Designing a helical minibinder against a UPF0223 family protein

The most distinctive residue at this site on the target, a UPF0223 family protein, is a proline set between two aspartates. It sits in a long N-terminal loop that leads into a helix, and loop and helix together form the surface facing a 65-residue, two-helix minibinder. All the structures and changes in binding described here are computed, not measured.

Target sequence: MEHNYSYPLDPDWSTAEILLVMHLYNLVEVAYEHQVNVAEFRNVWHEYTYFYPAKMDQRRLDHEFNAVSGYSIYRVQQAVQKAAPNQKTITMK

Starting binder: RRERLEKLKRKLLEAKEELKEEFLKEYKKLEDEEERDKLAEDFEEAMKRLEKVIANVTEELRKEQ

That proline is target Pro11, and Arg4, Lys7 and Leu8 of the binder's first helix gather around it. Arg4 forms salt bridges with target Asp10 and Asp12, and Lys7 with Asp12. Further along, binder Lys11 hydrogen bonds to the loop backbone, while Ala15 and Glu18 meet the start of the target helix. The binder's second helix lays Arg49, Leu50 and Val53 across target Tyr7, Leu19, Met22, His23 and Asn26, and its Glu60 reaches target Ser6. Each variant is made from the best design so far, which I call the template.

The predicted affinity of the Lys7His, Lys11Met and Lys52Gln variant, set against the template, comes out far behind. No reliable bound structure emerges, so only the old contacts offer clues. Histidine is a poor replacement for Lys7 in the salt bridge to target Asp12, and methionine cannot make Lys11's hydrogen bonds to the backbone of target Pro11 and Trp13. Binder Lys52 only grazes the target, which makes the first two the likelier causes.

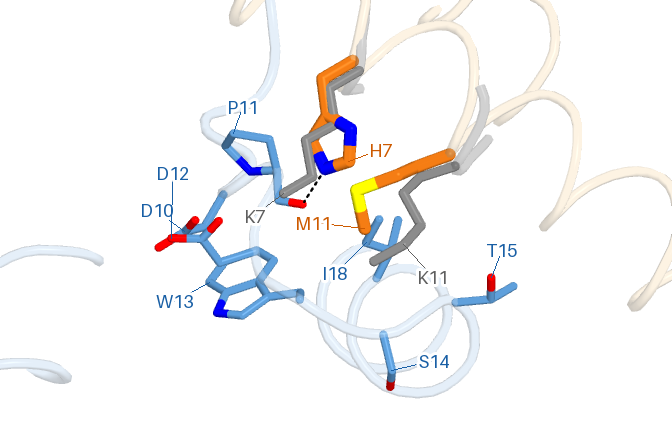
Lys11Met and Lys7His beside target Pro11, Asp12 and Trp13, with old side chains in gray, new ones in orange and target residues in blue. Each close-up shows one of several predicted models, with close polar atoms joined by dashes; the description keeps to bonds found in a majority of the models.

Together, Leu8Asp, Glu14Ser and Ala15Ile seem to diminish predicted affinity sharply. This variant also has no dependable placement on the target. In the template, Leu8 rests on target Leu9 and Pro11, a nonpolar patch where a carboxylate would be costly to bury. Ala15 lies against target Thr15 and Leu19, perhaps too closely to admit isoleucine, whereas Glu14 only brushes Thr15.

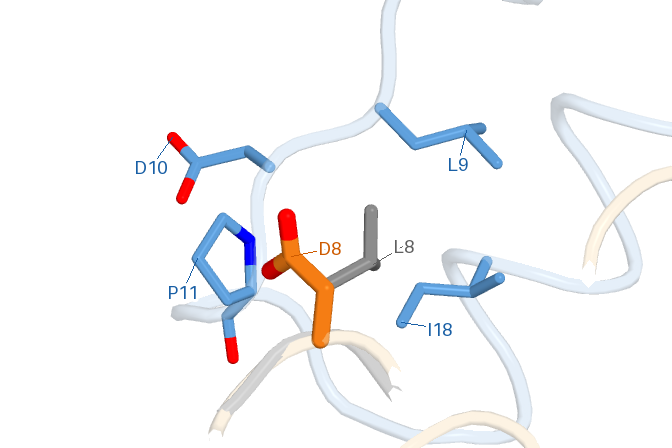
Leu8Asp, laid onto the earlier design's pose, near target Leu9, Pro11 and Ile18.

For the binder in complex with the target, Lys25Glu is predicted to be an affinity-neutral change. Neither side chain at this first-helix position keeps up any contact with the target, which probably explains why even a charge reversal matters so little. The template keeps its lysine.

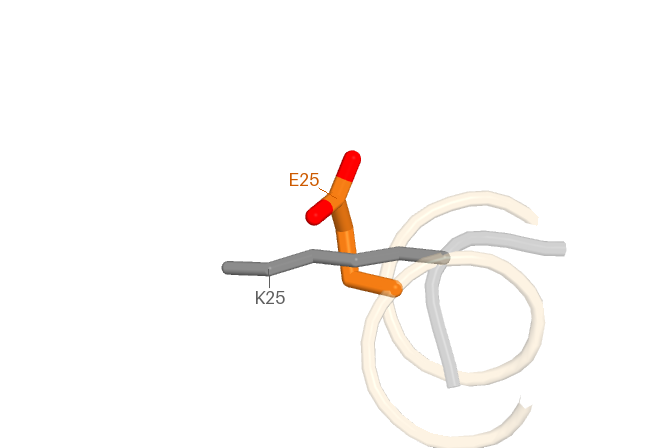
Lys25Glu, with no target residue near enough to be drawn.

Taken as a set, Leu8Tyr, Ala15Tyr and Lys48Arg appear to disfavor modelled binding strongly. The binder adopts a different pose. Residue 8 leaves target Leu9 and Pro11 for Met22, His23 and Asn26, and residue 15 gives up target Thr15 and Leu19 for a glancing touch on Tyr7. Position 48 stays out of contact. I infer that the original arrangement cannot accommodate one or both aromatic rings.

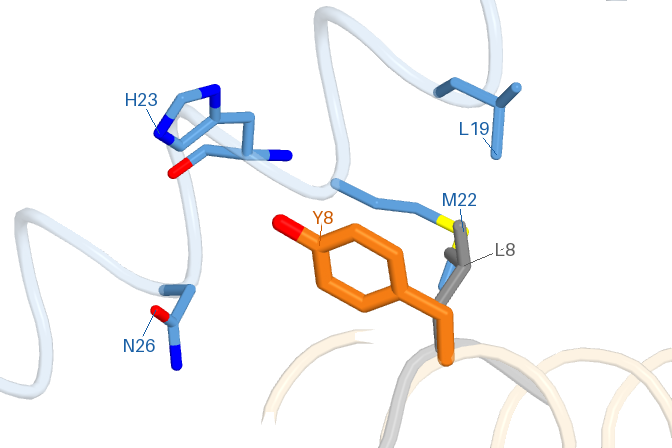
Leu8Tyr, with the old binder laid onto the new pose, near target Leu19, Met22, His23 and Asn26.

When Val53Gln is applied, binding is expected to strengthen. Valine at this second-helix position lies against target Tyr7 and Met22. Glutamine keeps both contacts and adds a hydrogen bond to the Tyr7 backbone, while binder Asn56 gains one to the backbone of target Tyr5. A loop often leaves backbone groups free to pair, and glutamine seems able to reach them while still packing through its methylenes. This variant becomes the template.

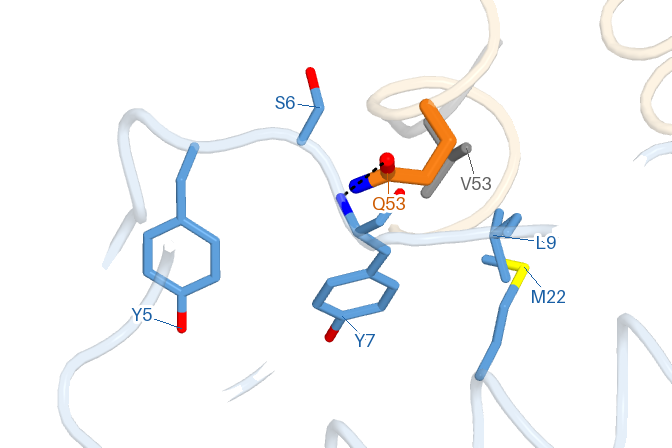
Val53Gln among target Tyr5, Ser6, Tyr7 and Met22.

Introduced into this binder, Asn56Gln is a predicted setback for binding. Asn56, one turn beyond Gln53, hydrogen bonds to target Ser6 and the Tyr5 backbone. Glutamine offers the same amide one carbon further out, yet merely skims target His3 through Ser6, so the extra length probably spoils the geometry. Elsewhere, binder Arg49 gains some packing and Arg4 loses its salt bridge to target Asp12.

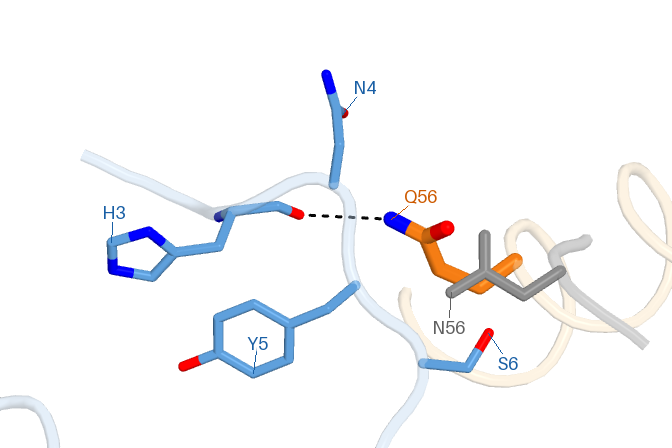
Asn56Gln alongside target His3, Asn4, Tyr5 and Ser6.

Against the template, the computed affinity of the Lys11Leu, Ala15Ser and Asn56Ile variant comes out far behind. Leu11 touches target Pro11 and Ile18 but cannot hydrogen bond to the Trp13 backbone as lysine does. Ile56 likewise trades hydrogen bonds for packing at target Tyr5 and Ser6. Ser15 gains a hydrogen bond to target Thr15 but loses Leu19, and binder Arg4 and Lys7 lose their salt bridges. The broad loss of polar contacts is a plausible cause, though no single substitution can be blamed.

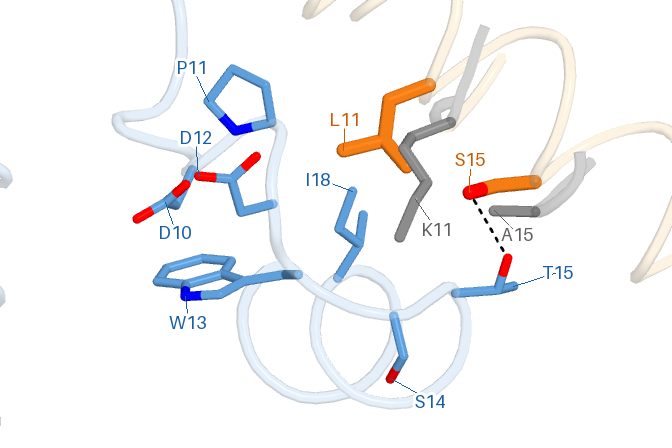
Lys11Leu and Ala15Ser facing target Pro11, Trp13, Thr15 and Ile18.

Asn56Thr seems to diminish affinity in the model. The short, branched threonine sits against target Ser6 and makes neither of asparagine's hydrogen bonds, apparently offering too little in exchange. Binder Arg4 again loses target Asp12, and binder Glu45 comes near the like-charged target Glu40, which may add to the cost.

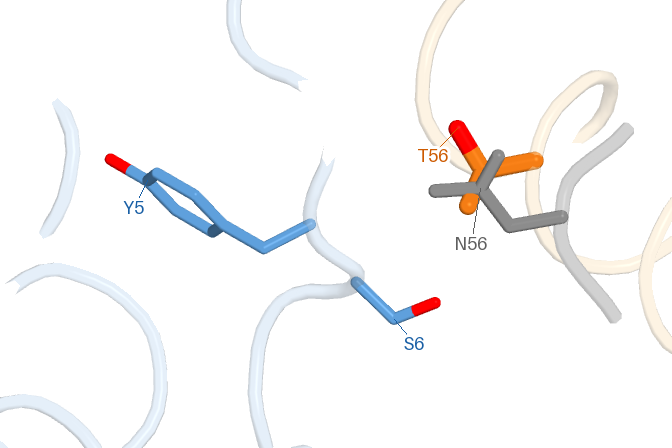
Asn56Thr next to target Tyr5 and Ser6.

For the modelled complex, combining Lys7Arg, Ala15Asn and Leu50Phe is a strongly affinity-reducing change. There is no trustworthy pose to inspect. In the template, Ala15 and Leu50 approach target Leu19 from different helices, with Leu50 also touching Met22, so enlarging both may crowd the target helix. Arginine at least preserves the charge that Lys7 presents to target Asp12.

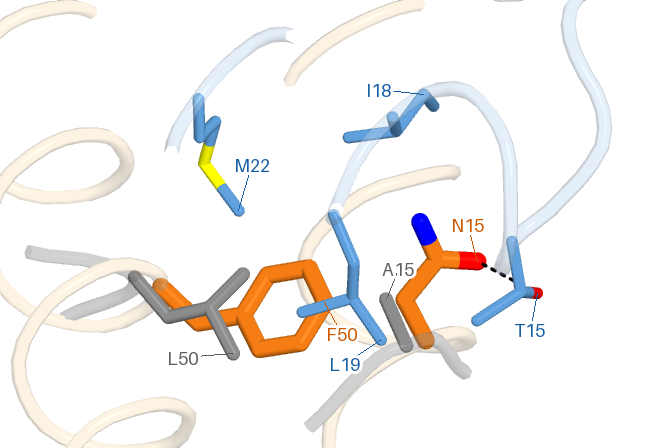
Leu50Phe and Ala15Asn by target Thr15, Ile18, Leu19 and Met22.

Taken together, Arg4Lys, Ala15Val and Arg49Tyr appear to disfavor predicted binding heavily. Lys4 holds none of arginine's contacts with target Asp10, Pro11 and Asp12, suggesting that the reach and broad shape of the guanidinium matter beyond its charge. Val15 adds a contact with target Ile18, and Tyr49 keeps the hydrogen bond to target Asn26 while also touching His23. Further contacts appear elsewhere, but the loss at position 4, or strain from the valine, may outweigh them.

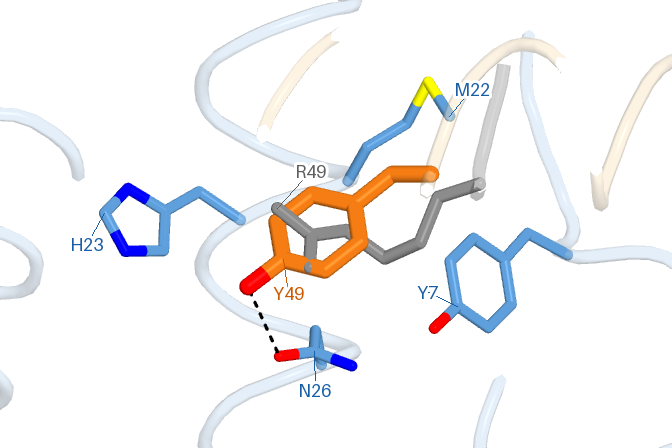
Arg49Tyr near target Tyr7, Met22, His23 and Asn26.

With Lys52Arg, Asn56Leu and Glu60Lys applied, the predicted hold on the target strengthens. Where Lys52 hardly reaches target His3, Arg52 lies against Glu2 and hydrogen bonds to Asn4. Leu56 gives up asparagine's hydrogen bonds to rest on target Tyr5. Lys60 bonds to target Ser6, where the template's Glu60 has no lasting contact, and binder Gln53 gains a bond to the Tyr5 backbone. Neighbors thus take over both of Asn56's partners, which may be why losing it is tolerated here. All three substitutions enter the template, with the credit undivided.

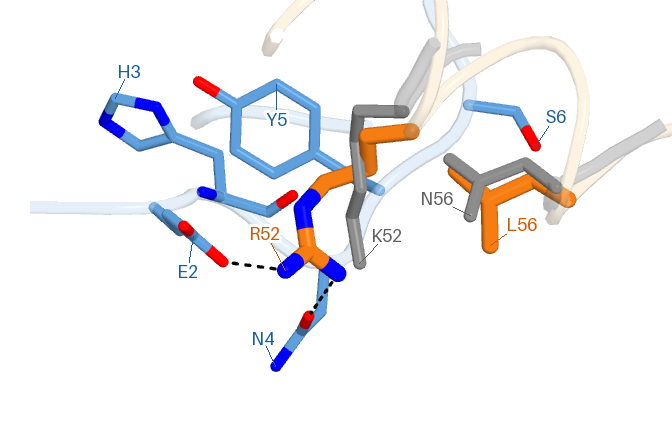
Asn56Leu and Lys52Arg along target Glu2, Asn4, Tyr5 and Ser6.

Introduced into the new template, Lys48Pro, Arg49Ile and Gln53Tyr are a major setback for computed binding. The model finds no convincing complex, and each substitution is suspect. Position 48 makes no steady contact, but proline can kink the second helix. Isoleucine cannot reproduce Arg49's hydrogen bond to target Asn26, and tyrosine lacks the amide through which Gln53 holds the backbone of target Tyr5 and Tyr7.

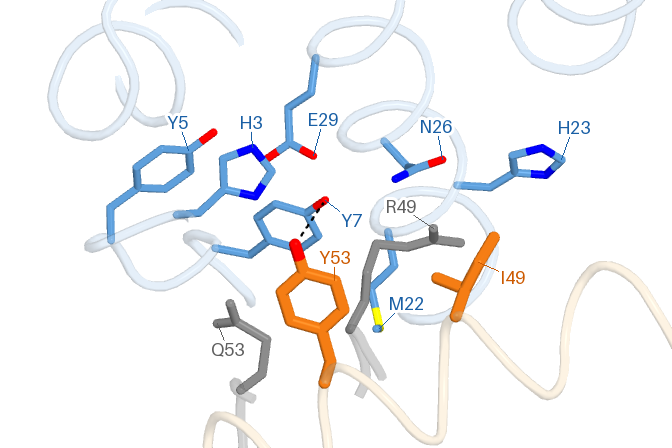
Gln53Tyr and Arg49Ile with target Tyr5, Tyr7, Met22 and Asn26.

The predicted affinity of the Arg4Tyr, Leu50Ile and Lys60Arg variant comes out behind the template's. Tyr4 stays on target Pro11 and bonds to the Leu9 backbone, but cannot form salt bridges with the aspartates. Ile50 keeps target Met22 and adds Leu19, while Arg60 lets go of target Ser6. Binder Gln53 and Leu56 also lose their hold on target Tyr5, so the loop seems less well secured in two separate places.

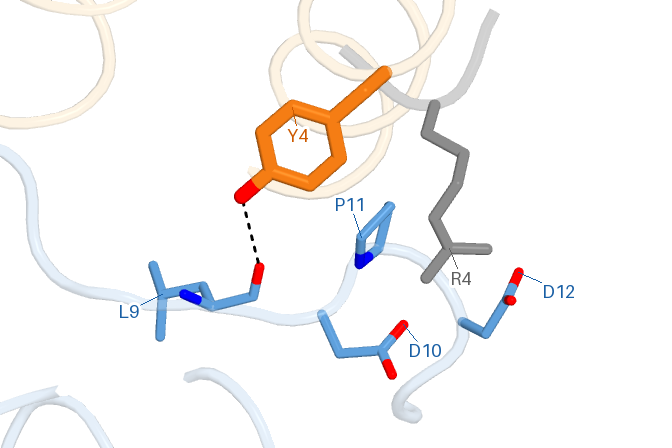
Arg4Tyr beside target Leu9, Asp10, Pro11 and Asp12.

Arg4Tyr, now with Leu12Met and Ala15Leu, seems to diminish modelled affinity greatly. Tyr4 makes the same trade as before, and residue 12 is marginal to the interface either way. Leu15 touches target Thr15 and Ile18 instead of Thr15 and Leu19, and binder Lys11, Arg49 and Gln53 each lose a hydrogen bond. The larger drop would fit bulk at position 15 nudging both helices out of place, although the comparison does not isolate it.

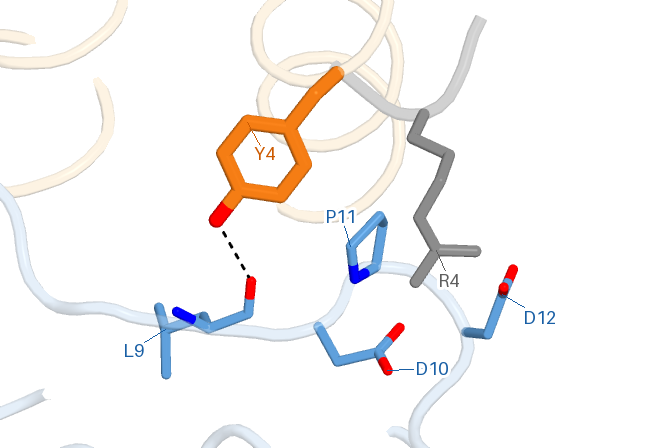
Arg4Tyr in this variant, against the target loop from Leu9 to Asp12.

In the computed complex, Lys38Glu is an affinity-neutral change. This second-helix position has no persistent target contact with either charge, so there is presumably little to gain or lose. The substitution is not carried forward.

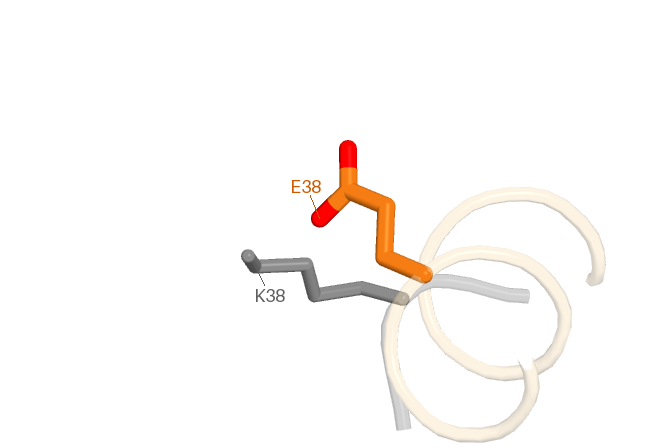
Lys38Glu, with no target residue within drawing range.

As a group, Lys11Glu, Glu14Arg and Ala15Lys appear to disfavor predicted binding severely. The binder cannot be placed with any certainty. Glutamate cannot donate the hydrogen bonds that Lys11 gives to the backbone of target Pro11 and Trp13, and it brings negative charge toward an acidic loop. Lysine at 15 would put a long, charged chain where a methyl meets target Thr15 and Leu19. Position 14 is peripheral and probably matters less.

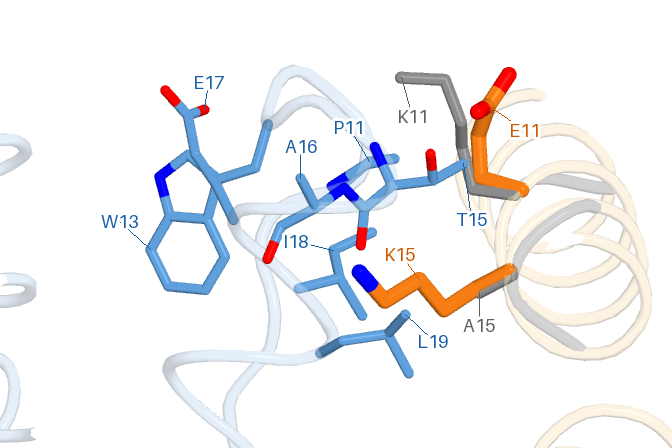
Lys11Glu and Ala15Lys, laid onto the earlier design's pose, near target Pro11, Trp13, Thr15 and Leu19.

The best design overall carries Val53Gln, Lys52Arg, Asn56Leu and Glu60Lys. It is predicted to bind far better than the starting binder, and its interface is modelled with confidence.

Final binder: RRERLEKLKRKLLEAKEELKEEFLKEYKKLEDEEERDKLAEDFEEAMKRLERQIALVTEKLRKEQ

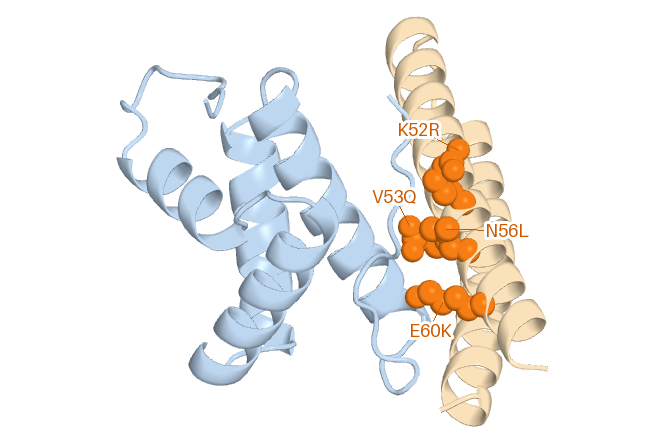
The whole final complex, with the target in pale blue, the binder in pale orange and side chains that differ from the start as orange spheres.

On the binder's first helix, the predictions favor keeping Arg4 and Lys7 for the aspartates flanking target Pro11, an aliphatic Leu8 against target Leu9 and Pro11, and Lys11 as a donor to the loop backbone. Position 15 seems best left as alanine, beside Glu18 at target Thr15. Every variant replacing that alanine is predicted to be far worse, though each carries other substitutions too.

On the second helix, they favor Leu50 against target Met22, Arg49 bonded to target Asn26, and close pairing with the target's N-terminal stretch. Gln53, an amide that reaches the loop backbone, is the one gain traced to a single substitution, while Arg52, Leu56 and Lys60 are favored as a set. The predictions argue against bulk or charge at positions 8 and 15, proline within the helix, and giving up salt bridges or backbone hydrogen bonds that no neighbor takes over. Charge reversals away from the interface, at positions 25 and 38, make little predicted difference.